Interviewer: A phenylalanine sits on a helix of our target, a bacterial DUF4911 domain-containing protein, at the site facing an 85-residue minibinder.

Target: MDTISLLIQIPPQEIAYLSFVLESYEGVAVSRTVDPHKGLVELMVSPHLREEIDAILKDLTREFTVQEVTPAATG

Starting binder: SENRERFERMYFIARRGLEKLRRKFGDTPRLREWRRRLDRIKERYEEVVEEAEDEEDEEAEEEVEELGDQLRRVFKEIVAFEMNN

This is the structural model for those sequences.
């Protein structure tokens, strides 16, 4: 089964909080810190759990900035 | 309501986060205190929702949002502990 890769940017100080949230909601996503200084995090999400991750991210936007990042175009 | 859905989602996350710490550190007095606070918050939440006439009850929805804030504060303490231990 394929996973969805979702790249987000959050305040760097919130990376640990996000990781704990995702680990506590076991199975919703696996996170990988891409750039700890810029707050870039990659989420690996099963397609059928996309709505759950969207709800969690929406909840988090009430606490701090969460911005989906488009990978740079090749060129 | 979105307030109720948000509360229940965070409560679910907080309970699982606490269980994760229990497995790692055992059922310490600190974890028992957090559990009691989460229990009290959830119990009040259930009372508020049960007494509300519907999801358009403004006073009930405002209290659900406040309970959500209390819940978030407890959860942030749990996370801070994990980060320091």
């Amino acid at each position: 089964m394929d996973t969805i890769s979702l790249l987000i940017q959050i305040p760097p100080q919130e990376i640990a909080y996000l990781s704990f949230v995702l680990e506590s909601y076991e199975g919703v996503a696996v996170s990988r810190t891409v750039d700890p200084h810029k707050g870039l995090v990659e989420l690996m999400v099963s397609p059928h759990l996309r709505e759950e991750i969207d709800a969690i991210l929406k909840d988090l936007t009430r606490e701090f900035t969460v911005q989906e990042v488009t990978p740079a175009a090749t060129g | 309501s979105e307030n109720r859905e948000r509360f229940e989602r965070m409560y679910f996350i907080a309970r699982r986060g606490l269980e994760k710490l229990r497995r790692k550190f055992g059922d310490t007095p600190r974890l028992r205190e957090w559990r009691r606070r989460l229990d009290r918050i959830k119990e009040r939440y259930e009372e508020v929702v049960e007494e509300a006439e519907d999801e358009e009850d403004e006073e009930a929805e405002e209290e659900v949002e406040e309970l959500g804030d209390q819940l978030r504060r407890v959860f942030k303490e749990i996370v801070a502990f994990e980060m320091n231990n």

How do they meet?

Designer: That residue, Phe20, forms a hydrophobic patch with target Tyr17 and Val21. Binder helices 1 and 3 cover it and make salt bridges to target residues including Glu23, Asp59 and Glu63. All structures and binding effects here are computed and would need experimental confirmation.

Interviewer: Each round builds on the reference, the best design so far. Is leucine in place of Arg16, with asparagine in place of Leu21, predicted to bind more strongly?

Designer: No, it appears to bind more weakly. In helix 1, position 16 still touches target Ser24, and neither residue at 21 holds a steady contact, so the contacts leave this unexplained.

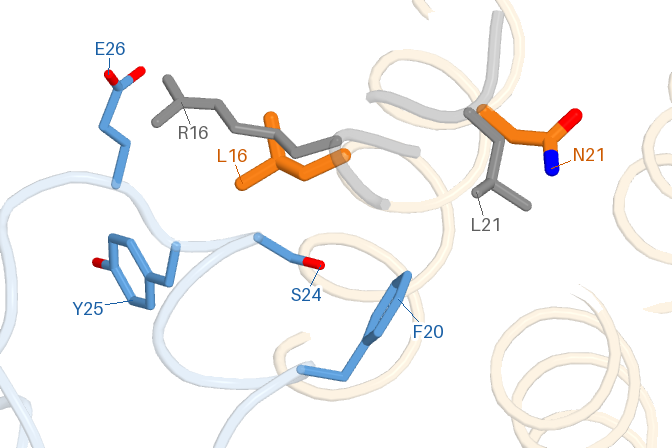
Leucine in place of Arg16 and asparagine in place of Leu21, old side chains gray and new orange, with target Phe20, Ser24, Tyr25 and Glu26 blue. In every panel, a dashed line is a polar contact in that particular model; the description keeps to bonds found in a majority of the models.

Interviewer: Glutamine in place of both Lys76 and Met83: tighter, looser or the same?

Designer: About the same, by prediction. These helix 3 positions still touch target Tyr17 and Ala16 respectively. Lys76's salt bridge to target Glu63 goes, suggesting it is dispensable. The reference stays.

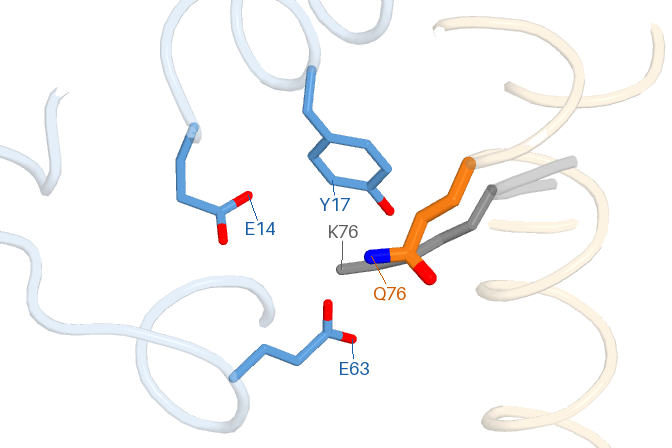
Glutamine in place of Lys76, near target Glu14, Tyr17 and Glu63.

Interviewer: How does asparagine in place of Arg72, with isoleucine in place of Met83, compare?

Designer: Its predicted affinity closely matches the reference, which stays. Asparagine trades a salt bridge to target Glu63 for hydrogen bonds to Glu63 and Tyr17, perhaps an even exchange. Isoleucine still meets target Ala16.

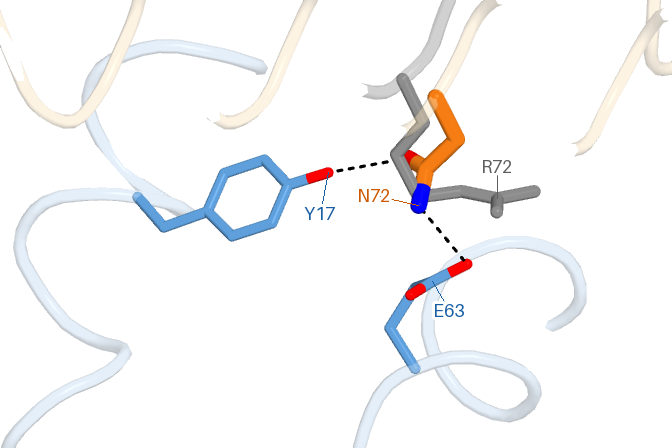
Asparagine in place of Arg72, near target Tyr17 and Glu63.

Interviewer: Do serine in place of Arg16 and methionine in place of Lys76 make the binder stickier?

Designer: No, far less sticky in the prediction, with no reliable bound arrangement. Losing Lys76's charge is tolerated in the glutamine variant, so suspicion falls on removing Arg16 from target Ser24, though neither substitution is isolated.

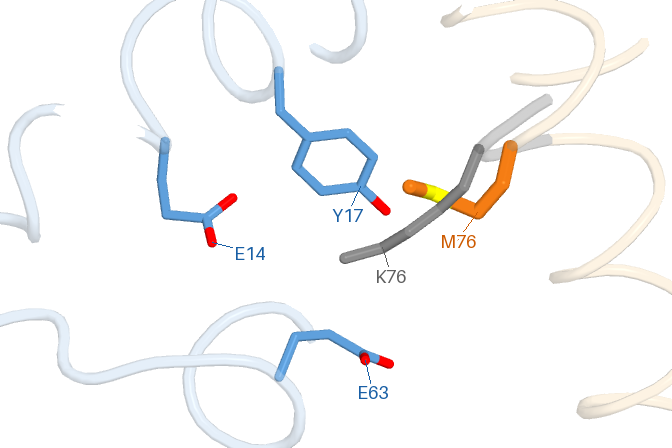
Methionine in place of Lys76, with target Glu14, Tyr17 and Glu63.

Interviewer: Do tyrosine in place of Arg72, methionine in place of Ile78 and glutamine in place of Met83 compromise binding?

Designer: No, they are a predicted improvement, and all carry forward. Tyrosine gives up the salt bridge but lies against target Tyr17, Glu63 and Phe64, and hydrogen-bonds to Glu14. Positions 78 and 83 keep touching target Phe20 and Ala16. A ring among aromatic neighbours plausibly helps, but the credit cannot be divided.

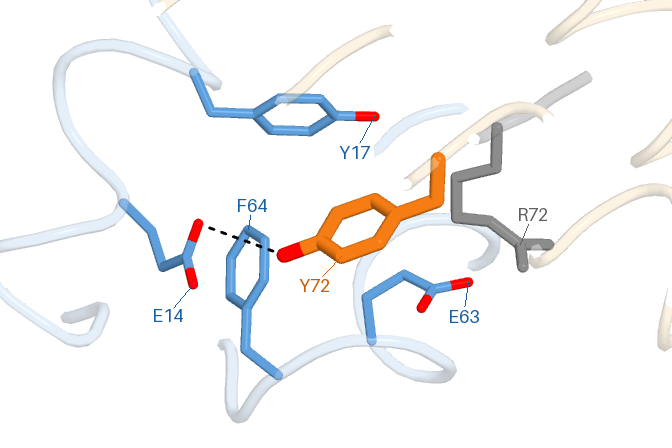
Tyrosine in place of Arg72, near target Glu14, Tyr17, Glu63 and Phe64.

Interviewer: Does phenylalanine in place of Glu82 favour binding or disfavour it?

Designer: Disfavours it, as modelled. This helix 3 position still touches target Phe20 and sheds a negative charge near target Glu23, but binder Met78 loses contact with Phe20. The ring may crowd it out.

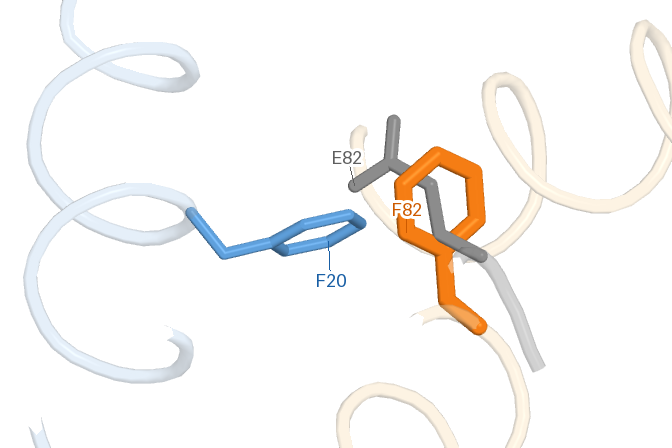
Phenylalanine in place of Glu82, near target Phe20.

Interviewer: Is glutamine in place of Gly17, with tyrosine in place of Leu21, predicted to bind more strongly?

Designer: No, it appears weaker. Position 17 only grazes target Phe20 and Ser24 either way. Leu21 touches Phe20 in this reference, whereas tyrosine finds no steady partner, and binder Lys20 loses its packing against target Phe20 and Glu23. Added bulk may disturb helix 1's fit.

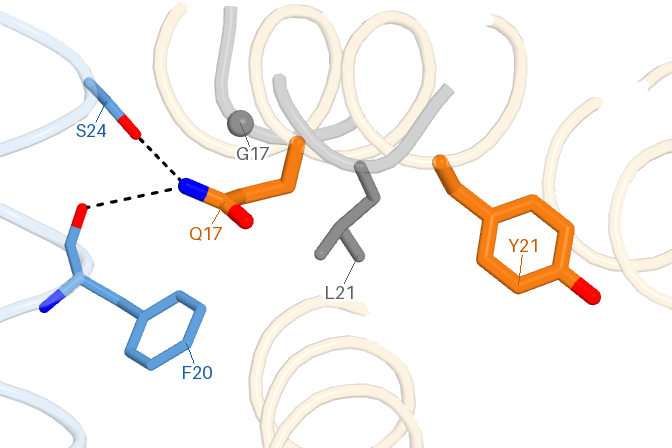
Glutamine in place of Gly17 and tyrosine in place of Leu21, near target Phe20 and Ser24.

Interviewer: Your verdict on asparagine in place of Arg9, tyrosine in place of Asp69 and methionine in place of Glu82?

Designer: Far looser, by prediction, with no dependable complex. The helix 3 substitutions remove like charges near target Glu63 and Glu23, but helix 1 loses the arginine that touches target Ala55 and pairs with Asp59. That salt bridge may be the costly part.

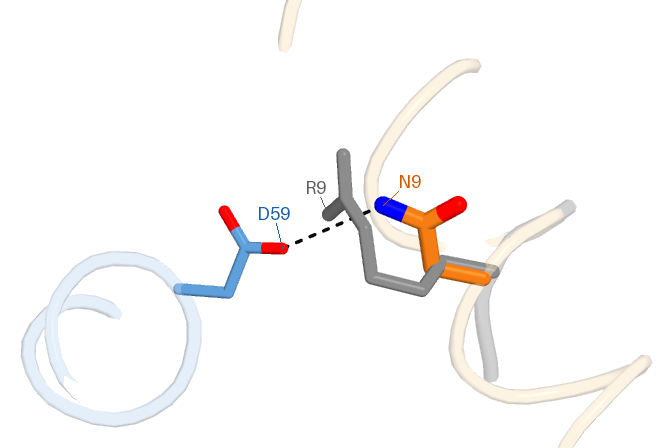
Asparagine in place of Arg9, with target Asp59 and the old binder overlaid on the new pose.

Interviewer: How does asparagine in place of Arg6, with arginine in place of Lys20, compare?

Designer: It outperforms the reference in predicted affinity and replaces it. In helix 1, Asn6 still touches target Asp59 and Arg62, losing a salt bridge to Glu63 but perhaps relieving repulsion from Arg62. Arg20 keeps the bridge to target Glu23, and binder Met10 now reaches Asp59. Either substitution could be responsible.

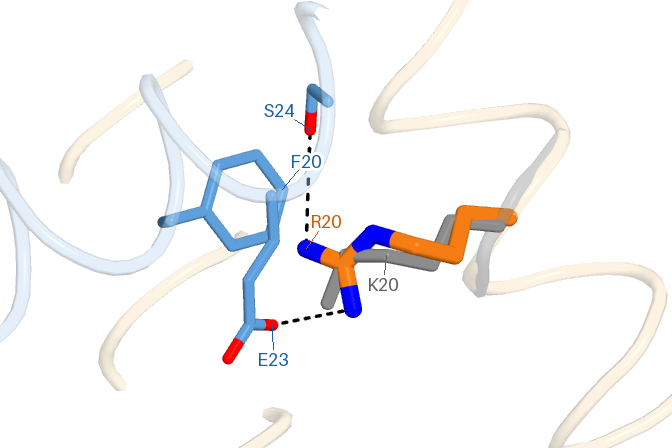
Arginine in place of Lys20, near target Phe20, Glu23 and Ser24.

Interviewer: Do glutamate in place of Asn6 and isoleucine in place of Arg20 make it stickier?

Designer: No, less sticky, as computed. Glutamate pairs with target Arg62 but sits near the acidic Asp59 and Glu63. Isoleucine touches target Phe20, Glu23 and Ser24 but cannot form the salt bridge. Both charge changes could hurt.

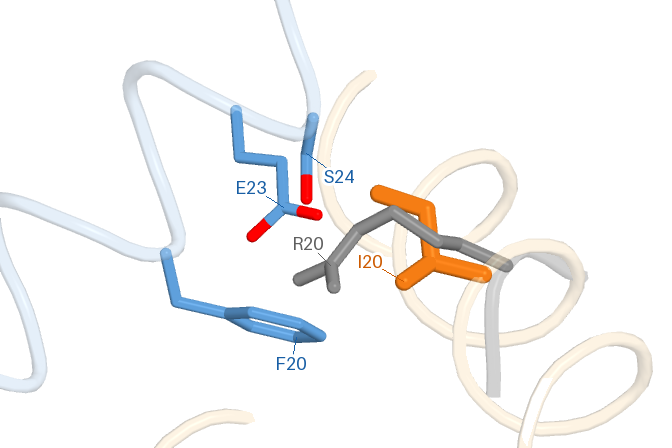
Isoleucine in place of Arg20, near target Phe20, Glu23 and Ser24.

Interviewer: Do leucine in place of Glu8, valine in place of Ala14 and lysine in place of Arg20 compromise binding?

Designer: Yes, severely in the prediction, which yields no trustworthy complex. Lysine pairs with target Glu23 in earlier references, and binder Glu8 and Ala14 have no steady target partners. Contacts don't explain this; helix 1's packing within the binder might change.

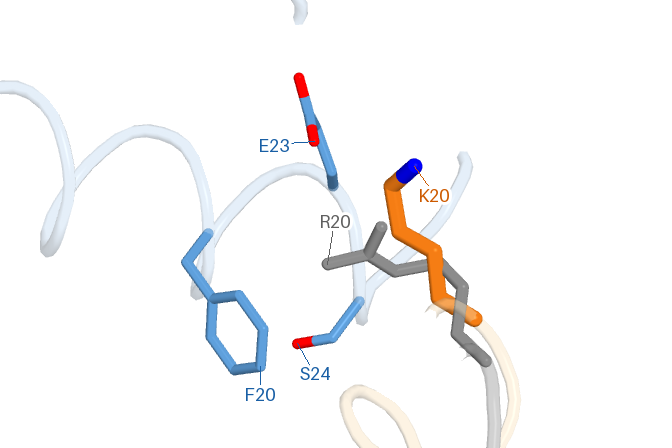
Lysine in place of Arg20, with target Phe20, Glu23 and Ser24.

Interviewer: Do phenylalanine in place of Gly17 and asparagine in place of Tyr72 favour binding or disfavour it?

Designer: They strongly disfavour predicted binding, leaving the binder's placement uncertain. Tyrosine's ring and its hydrogen bond to target Glu14 go. Since asparagine at 72 is tolerated earlier, crowding at 17, beside target Phe20 and Ser24, may also contribute.

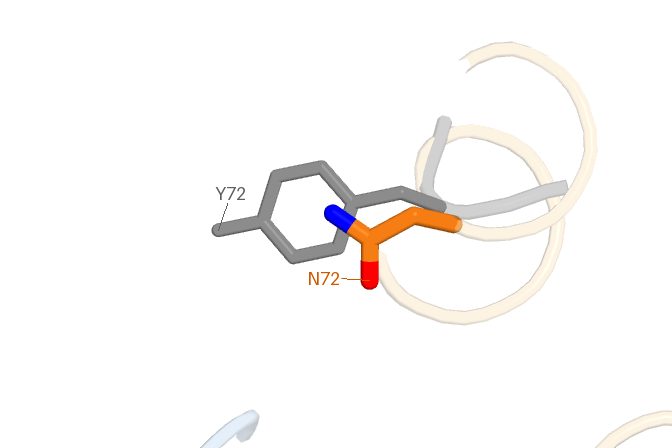
Asparagine in place of Tyr72, with the old binder overlaid on the new pose and no target residue near enough to draw.

Interviewer: Is arginine in place of both Asn6 and Ile13, with glutamate in place of Arg20, predicted to bind more strongly?

Designer: No, far more weakly, without a reliable pose. In helix 1, Ile13 nestles among target Val21, Tyr25 and Ile56, probably a poor home for a charge. Glutamate could also repel target Glu23, Arg20's partner.

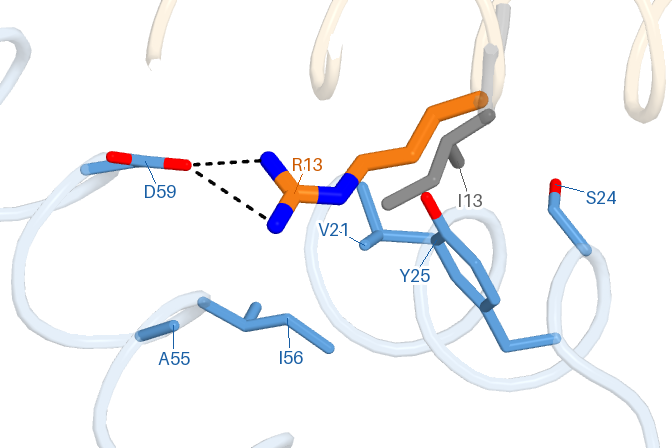
Arginine in place of Ile13, with target residues including Val21, Tyr25 and Ile56.

Interviewer: Tryptophan in place of Asn6: tighter, looser or the same?

Designer: Looser, as modelled. It still touches target Asp59 and Arg62, but binder Tyr72 loses its hydrogen bond to target Glu14 and its contact with Phe64. The large ring may shift how the binder sits.

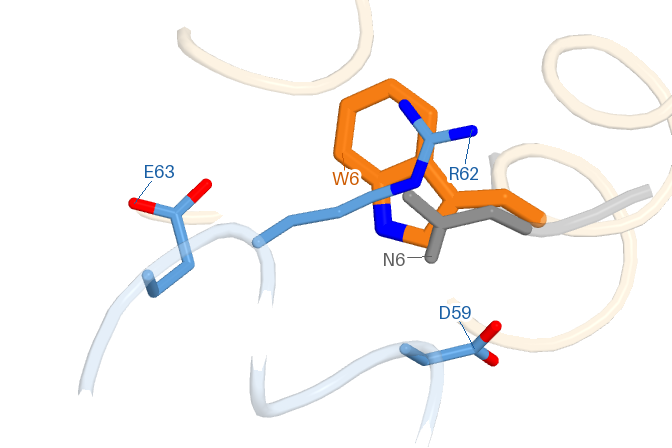
Tryptophan in place of Asn6, near target Asp59, Arg62 and Glu63.

Interviewer: How does arginine in place of Ile13, with phenylalanine in place of Gly17, compare?

Designer: Its predicted affinity falls far short of the reference, and no credible complex emerges. Charge against the target's hydrophobic patch and bulk where glycine sits are both plausible causes, though neither appears alone.

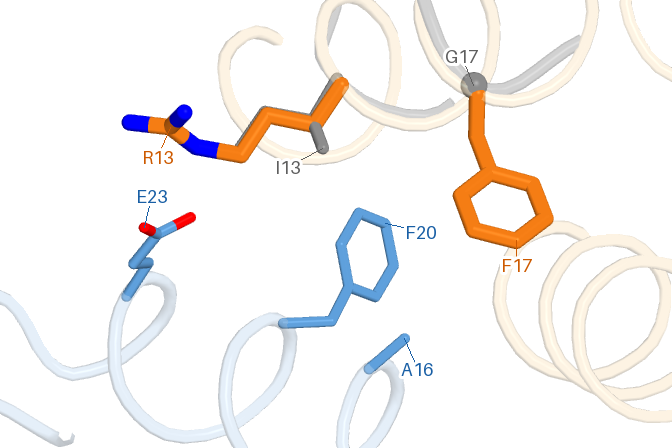
Arginine in place of Ile13 and phenylalanine in place of Gly17, with target Ala16, Phe20 and Glu23 and the old binder overlaid on the new pose.

Interviewer: Does methionine in place of Phe75 make the binder stickier?

Designer: Yes, stickier by prediction, and it is kept. In helix 3, phenylalanine touches target Tyr17, Phe20 and Val21, while methionine retains only Tyr17. The contacts don't explain the gain; a flexible chain may simply fit with less strain.

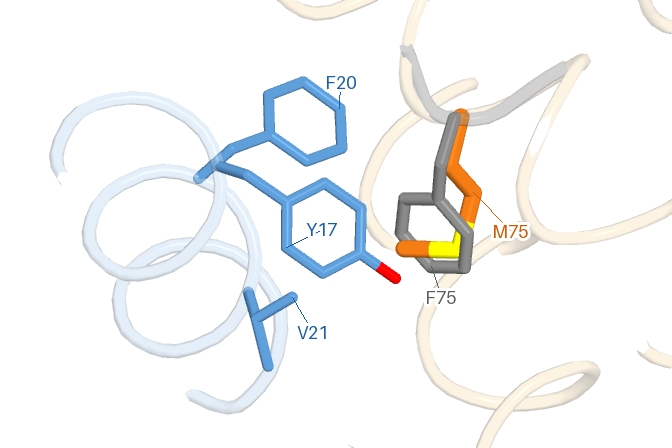
Methionine in place of Phe75, near target Tyr17, Phe20 and Val21.

Interviewer: Which design is best overall?

Designer: This one, predicted to bind far better than the start: SENRENFERMYFIARRGLERLRRKFGDTPRLREWRRRLDRIKERYEEVVEEAEDEEDEEAEEEVEELGDQLYRVMKEMVAFEQNN

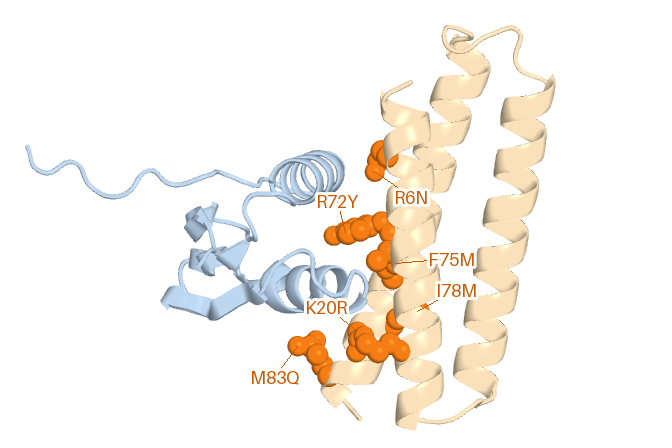
The final complex, target pale blue and binder pale orange, with side chains that differ from the start as orange spheres.

Interviewer: What does this target want from a binder?

Designer: The predictions favour hydrophobic cover with matched charges around it. On helix 1, that means Ile13 against target Val21, Tyr25 and Ile56, and arginines at 9, 16 and 20 facing target Asp59, Ser24 and Glu23. A modest, neutral Asn6 suits the mixed charges around target Arg62. On helix 3, they favour Tyr72 reaching target Glu14 and Phe64, with Met75, Met78 and Val79 over the target's Tyr17 and Phe20 patch.

They disfavour large rings at binder positions 6 and 82. Less certainly, because those substitutions come in groups, they argue against bulk at 17, charge at 13, and losing the positive side chains at 9, 16 or 20.